Biochemist: The target is an iron chaperone from Enterococcus asini.

Target sequence: MTIQERDPKQPKANAVYSGKVGKKSDSKTKQKTIAKPKATSKAAASKKAPANSEDAAVEAYLNAQPLERQGILRKVQQVIRQAAPDALEKISYGMPTFWQGKNLVHFANFKNHLSFYPTPPAIEHFAQELAGFKTSKGAVQFPYAKEIPYDLIEEITRWQVARQIKGE

Starting minibinder: EEEPDIEEELEMLEVILEILDEEEMEQFEEMMAAEAAAAMAAGGGGASSAAVRRVRRKVRQLRRVMRRRIRRLRRRRRRRQ

Computed backbone of the complex, before any changes:
Amino acid sequence: MTIQERDPKQPKANAVYSGKVGKKSDSKTKQKTIAKPKATSKAAASKKAPANSEDAAVEAYLNAQPLERQGILRKVQQVIRQAAPDALEKISYGMPTFWQGKNLVHFANFKNHLSFYPTPPAIEHFAQELAGFKTSKGAVQFPYAKEIPYDLIEEITRWQVARQIKGE
Amino acid sequence: EEEPDIEEELEMLEVILEILDEEEMEQFEEMMAAEAAAAMAAGGGGASSAAVRRVRRKVRQLRRVMRRRIRRLRRRRRRRQ
């Protein structure tokens, strides 16, 4: 646990995460500015979402989870976003859902595992990759006692997106 | 739209419930209730409208299905003993 605010008075080590290592317009119109796209750093990725938007409902779900799980759950959300950049996020069946013409995937936190619902065709297609996990027709459980397979979640989601685009 | 949605919802509920144990089913019921409560809170003027009534009806239907599923699962556990 490192409080980011520890650095405001000591911009040395924490100045790194203050985003000022090359500082800003200080000069860096050169290759160093390229290595740090300023537009990217000011993308308000951390802005608060309104409580009544679809993003707000998913954010509220995540904020209600145990603190020790929130990092993993947000990583799962991020990985699915990367695989399905055009999908809309909403709450369906009480859980975060990615929708692109149809529901693509759902995920949910339980006490001892992450539940992932990528639909029956995905469970069947990835049966070998999922063999070490508990599965059913349309669901798989990833225990927190093991490492969460983020690359597999991304792969499954990308496969679902490709199926949806092709109309299969 | 009500009939197709209900049938798809029941199928998805079966998928969700099939892998959950009894404690997790209780958590799932709370998740569904929280979704309904959030819909009521978010719809200030509209919260007492037809939209809120539809959500409450859907939650009521889902809870009925879940109770039947839970009862079935409890009977199967007793048979295994």

All structures and outcomes here are computed, with no measured binding behind them.

Suppose the binder carries Met12Ala/Val15Asn/Leu20Gln/Phe28Tyr. Is it predicted to bind more poorly?

Structural biologist: Yes, far more poorly, with no reliable pose. In the starting binder, Met12 and Val15 in helix 1 meet the target's Tyr93, His106 and Gly138, while loop residue Leu20 touches its Phe110 and Phe28 in helix 2 its Tyr93. Shrinking these nonpolar groups or adding polarity probably weakens that packing.

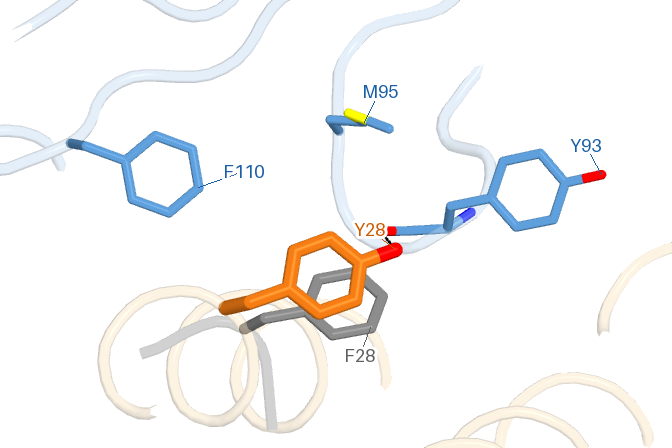
Phe28Tyr near target Tyr93, Met95 and Phe110, with the old side chain gray, the new orange and the target blue. Each close-up shows one of several predicted models, with close polar atoms joined by dashes; only those that persist from model to model count as bonds in the text.

Biochemist: Does Ile19Asn/Glu24Val/Glu35Ile enhance predicted affinity?

Structural biologist: No, it falls sharply, and the placement is uncertain. Binder Ile19, in the loop after helix 1, normally nestles against target Lys134, Thr135, Ser136 and Ala139 through Gln141. In helix 2, Glu24 hydrogen-bonds to target His113 and Glu35 to the Gly94 backbone, which valine and isoleucine side chains cannot do.

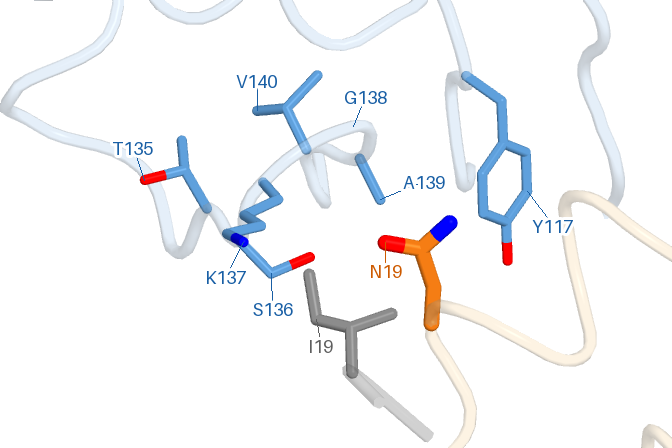
Ile19Asn overlaid on the earlier pose, near target Tyr117 and Thr135 through Val140.

Biochemist: Would you keep or drop Glu9Lys/Met12Leu/Ile19Lys/Leu20Glu?

Structural biologist: Drop it; modelled binding suffers badly. The pose shifts, binder Lys19 retains only target Lys134 and Gln141, and Glu20 leaves target Phe110. Lys9 and Leu12 still touch target Tyr93, but binder Ile16 loses Tyr93, Met95 and Tyr117. Charges seem ill suited to this loop.

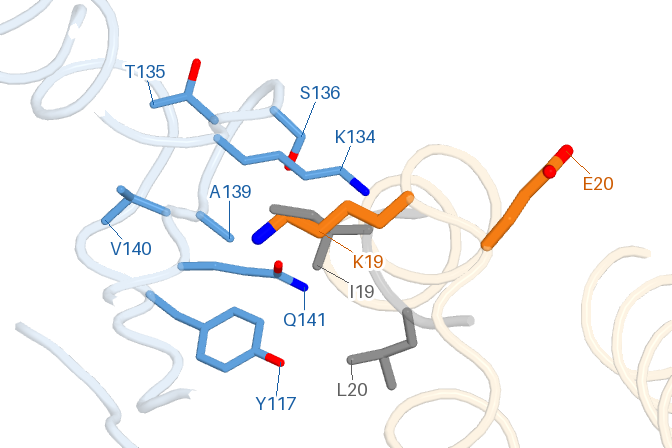
Ile19Lys/Leu20Glu near target Tyr117, Lys134, Ser136 and Gln141.

Biochemist: Does Glu30Gln impair binding in the model?

Structural biologist: No, it improves it, and this becomes the current lead. Neither side chain at this helix 2 position steadily touches the target, so contacts don't explain the gain. Removing a charge from an acidic stretch might help.

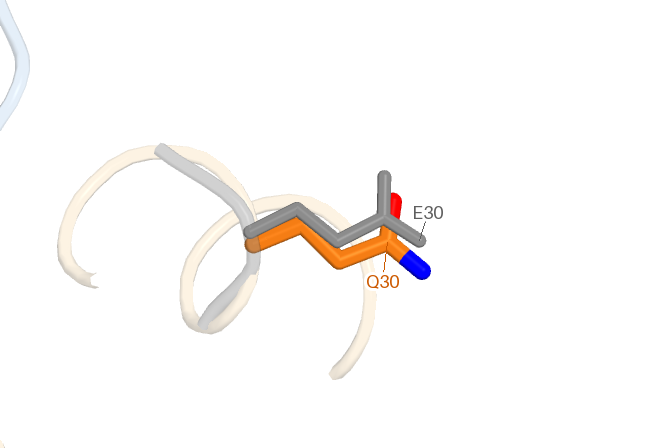
Glu30Gln, with no target residue close enough to draw.

Biochemist: Explain what Glu9Met/Met12Trp/Glu35Asn does to binding.

Structural biologist: It is predicted to impair it severely. Binder position 9 still only grazes target Tyr93, while bulky Trp12 adds target Thr119 in a shifted pose. Asn35 loses the glutamate's contact with target Ile91 and its hydrogen bonds to the Tyr93 and Gly94 backbone, perhaps because it is too short.

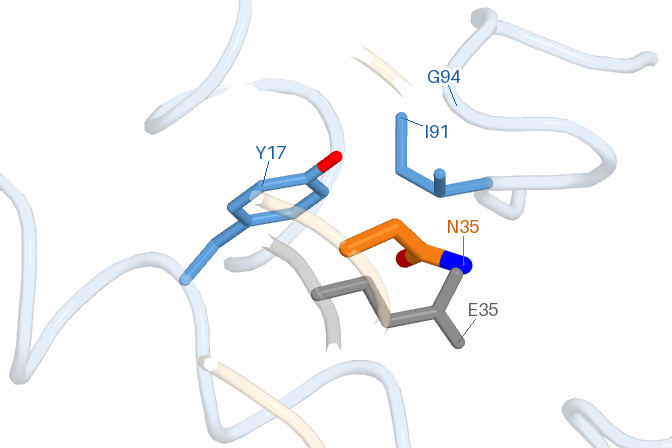
Glu35Asn near target Ile91 and Gly94, with the old binder overlaid on the new pose.

Biochemist: Is Glu1Ser/Ile19Leu/Gly43Ala harmful or helpful to the complex?

Structural biologist: Helpful, by prediction, so all three substitutions join the current lead. Binder Leu19 keeps isoleucine's partners except Val140, and its backbone still hydrogen-bonds to target Gln141. Binder Met12 now reaches target Tyr117, and Phe28 and Met31 reach target Met95. Positions 1 and 43 make no lasting contact, though alanine may steady helix 2. The credit can't be divided.

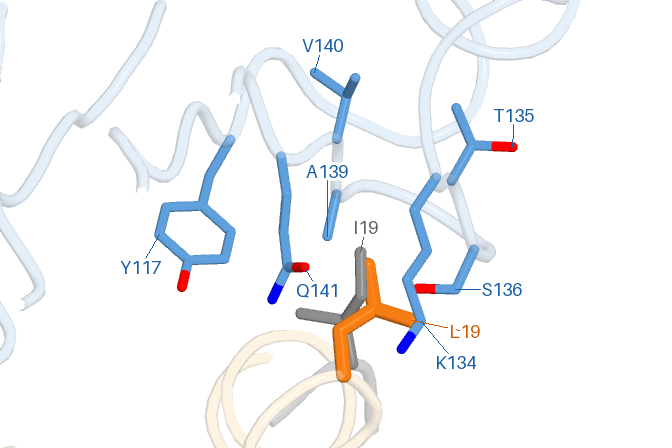
Ile19Leu beside target Lys134, Thr135, Ser136, Ala139 and Gln141.

Biochemist: Suppose we add Ser1Glu/Val15Ile/Ile16Phe/Met40Leu. Is that a poorer binder?

Structural biologist: No, it is expected to be about as good, so the current lead stays. In helix 1, Ile15 adds target Pro120, and Phe16 adds target His106 and a backbone hydrogen bond to Tyr117. But binder Met12 loses His106 and Tyr117, so the changes may cancel. Glu1 only brushes target Trp99, and position 40 stays clear.

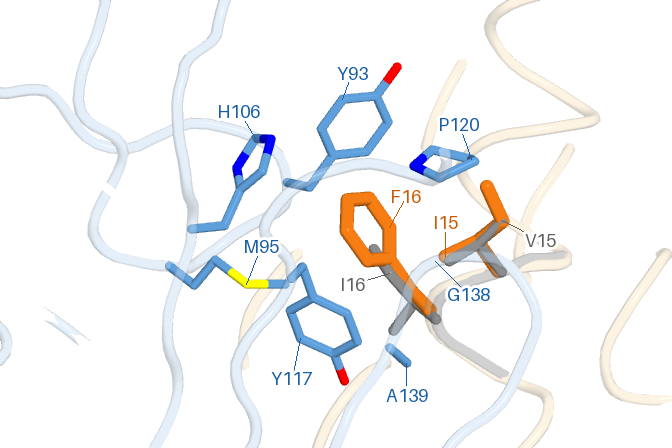
Ile16Phe/Val15Ile near target Tyr93, His106, Tyr117, Pro120 and Gly138.

Biochemist: Does Glu8Gln/Glu9Lys/Leu19Met/Gln27Thr show enhanced affinity over the current lead?

Structural biologist: No, predicted affinity is diminished. Binder Met19 preserves leucine's contacts, Gln8 still skims target Tyr93, and Lys9 settles against it. The clearest loss is in helix 2, where the shorter Thr27 still touches target Phe110 but lacks glutamine's hydrogen bond to the Asn109 backbone. That may contribute.

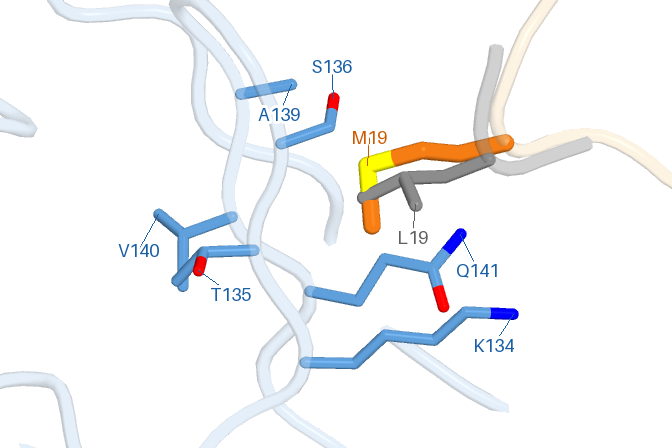
Leu19Met beside target Lys134, Ser136, Ala139 and Gln141.

Biochemist: Would you keep or drop Glu24Met?

Structural biologist: Drop it; computed binding suffers greatly. Methionine still lies against target Phe110 and His113, but the hydrogen bond to His113 disappears, the pose moves, and binder Phe28 loses target Met95. This lone substitution suggests that packing here cannot replace the carboxylate.

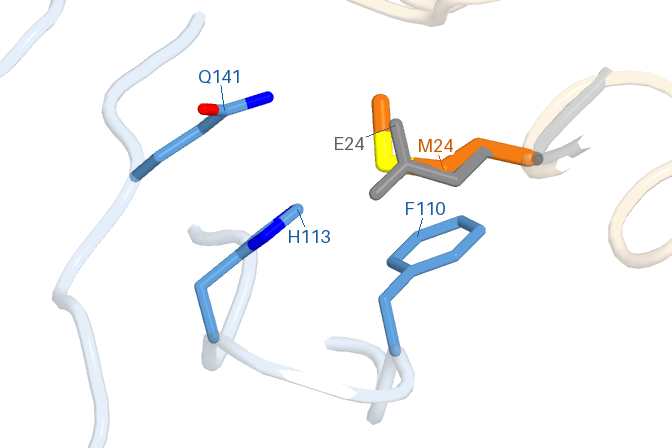
Glu24Met near target Phe110, His113 and Gln141.

Biochemist: Does Glu8Leu/Glu11Thr/Leu20Ala/Glu24Lys impair binding?

Structural biologist: Yes, heavily in the prediction, and no dependable pose emerges. Binder Glu8 hardly touches the target, but Glu11 in helix 1 forms a salt bridge with target Lys137 that threonine cannot. Ala20 offers target Phe110 less surface, and Lys24 reverses the charge beside target His113. Any of these could matter.

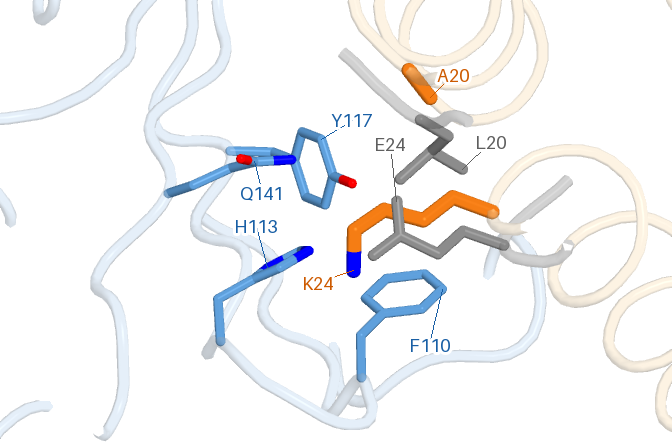
Glu24Lys/Leu20Ala overlaid on the earlier pose, near target Phe110 and His113.

Biochemist: What does Met12Val/Leu19Gln/Phe28Trp/Lys58Tyr do to binding?

Structural biologist: It greatly weakens modelled binding. Binder Val12 loses target His106 and Tyr117, and Gln19 gains a hydrogen bond to target Gln141 but loses Lys134 and Thr135. Trp28 trades packing on target Tyr93 and Met95 for a hydrogen bond to the Tyr93 backbone, and position 58 in helix 3 leaves Tyr93. The new polar bonds apparently don't repay the lost packing.

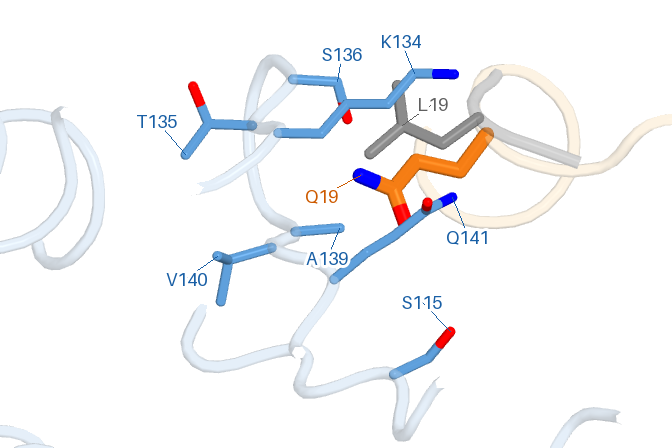
Leu19Gln near target Lys134, Thr135, Ser136 and Gln141.

Biochemist: Is Leu13Tyr/Glu35Ile/Lys58Val harmful or helpful?

Structural biologist: Harmful, according to the model. Binder Tyr13 in helix 1 keeps leucine's contact with target Tyr93, but Val58 loses touch with it, as does Phe28. Ile35 merely grazes target Gly94, giving up the glutamate's hydrogen bonds, which may help hold helix 2 in place.

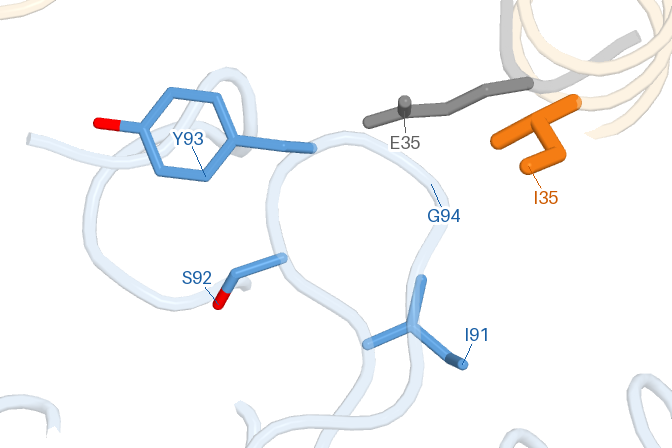
Glu35Ile near target Ile91 through Gly94.

Biochemist: Suppose Met12Leu/Val15Ser/Glu24Phe is present. Does the binder get poorer?

Structural biologist: Yes, it is predicted to be much poorer, with no trustworthy pose to inspect. Binder Phe24 cannot form glutamate's hydrogen bond to target His113, Ser15 offers target Gly138 less nonpolar surface, and branched Leu12 may fit differently from flexible methionine.

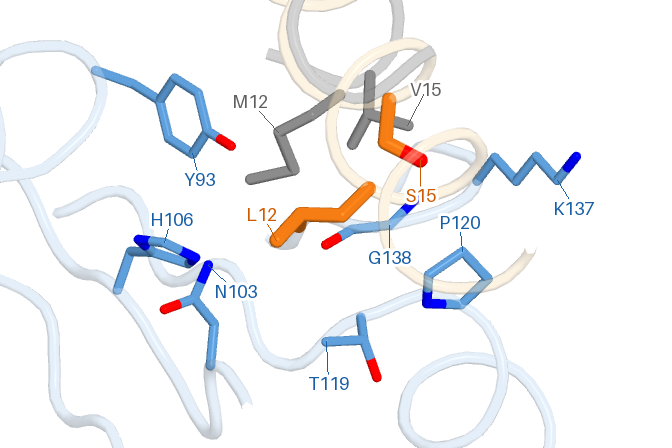
Met12Leu/Val15Ser near target Tyr93, His106, Pro120 and Gly138.

Biochemist: Does Glu2Pro/Asp5Thr/Val15Ile/Lys58Asn improve on the current lead's affinity?

Structural biologist: Yes, predicted affinity is enhanced, and all four are carried forward. Binder Pro2, in the N-terminal loop, gains a contact with target Trp99, and Ile15 reaches target Pro120 as well as Gly138. Thr5 stays clear, and Asn58 only brushes target Tyr93. Added nonpolar contact plausibly helps, though Val15Ile also appears in an earlier neutral round.

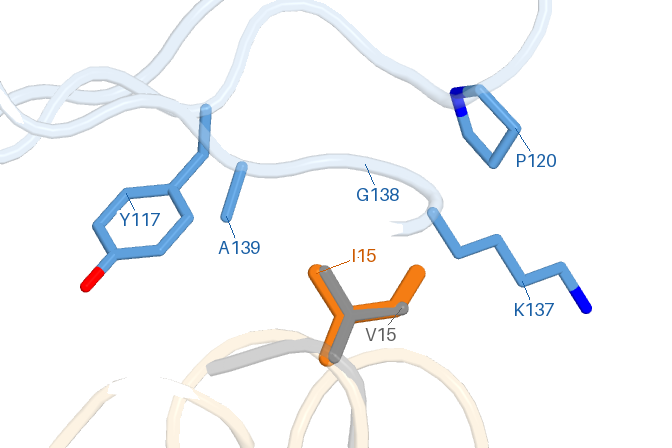
Val15Ile near target Tyr117, Pro120 and Gly138.

Biochemist: Would you keep or drop Leu13Asn/Glu18Asp/Leu19Trp/Phe28Trp?

Structural biologist: Drop it; expected binding falls steeply. In helix 1, Asn13 loses target Tyr93 and the shorter Asp18 loses target Ser136. Trp19, probably too large for leucine's niche, moves toward target Tyr117, Thr119 and Pro120, abandoning the backbone bond to Gln141. Trp28 hydrogen-bonds to target Tyr93 but again loses Met95.

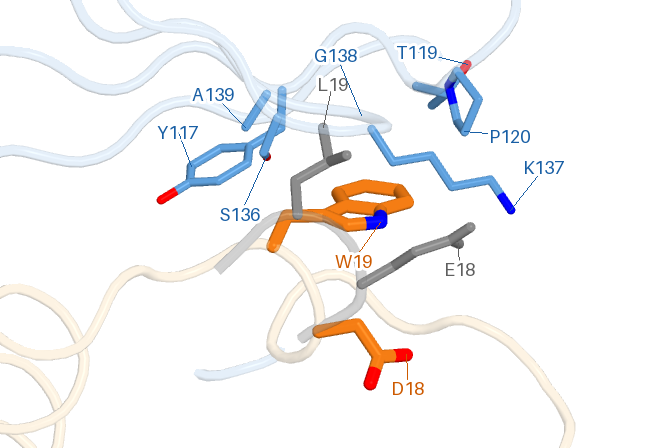
Leu19Trp/Glu18Asp near target Tyr117, Pro120 and Ser136, with the old binder overlaid on the new pose.

Biochemist: Does Glu9Ala impair binding?

Structural biologist: No, predicted binding is left about intact. Both side chains only graze target Tyr93 from helix 1, so the glutamate seems dispensable. The current lead stays unchanged.

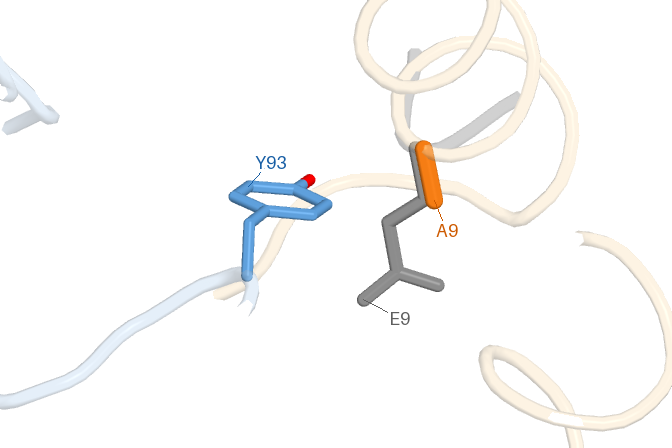
Glu9Ala beside target Tyr93.

Biochemist: Which design is best overall?

Structural biologist: The one carrying Glu1Ser/Glu2Pro/Asp5Thr/Val15Ile/Ile19Leu/Glu30Gln/Gly43Ala/Lys58Asn. It is predicted to bind far better than the start, with a confidently modelled interface.

Final sequence: SPEPTIEEELEMLEIILELLDEEEMEQFEQMMAAEAAAAMAAAGGGASSAAVRRVRRNVRQLRRVMRRRIRRLRRRRRRRQ

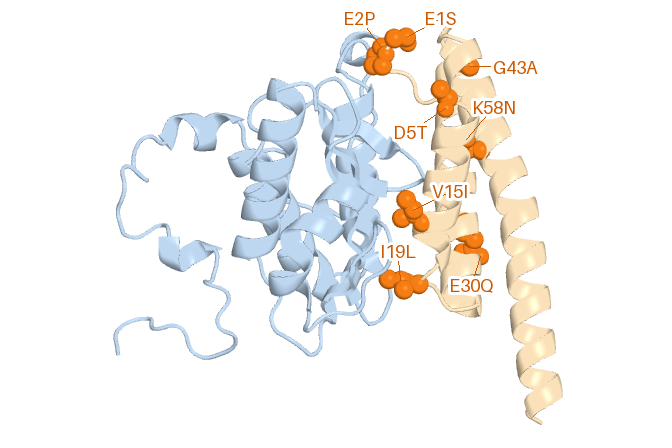
The final complex, with the target pale blue, the binder pale orange and side chains that differ from the start as orange spheres.

Biochemist: So what does this target want from a binder?

Structural biologist: The predictions favor a nonpolar face around the target's Tyr93, Met95 and Tyr117, supplied by binder Met12, Leu13, Ile16, Phe28, Met31 and Met32. They also favor a medium-sized aliphatic residue such as leucine at binder position 19, its backbone bonded to target Gln141, and Leu20 against target Phe110. Binder Ile15 and Pro2 extend the packing to target Pro120 and Trp99.

Around that face, they favor polar side chains with enough reach: binder Glu11 for target Lys137, Gln27 for the Asn109 backbone, and Glu35 for the Tyr93 and Gly94 backbone. Every variant replacing binder Glu24 fares far worse, although the final model shows it against target Phe110 without the His113 hydrogen bond.

The models argue against polar or charged residues at binder positions 19 and 20, tryptophan at 12, 19 or 28, and shrinking Met12. Those warnings rest on combined substitutions, so they are less certain than the case for keeping Glu24.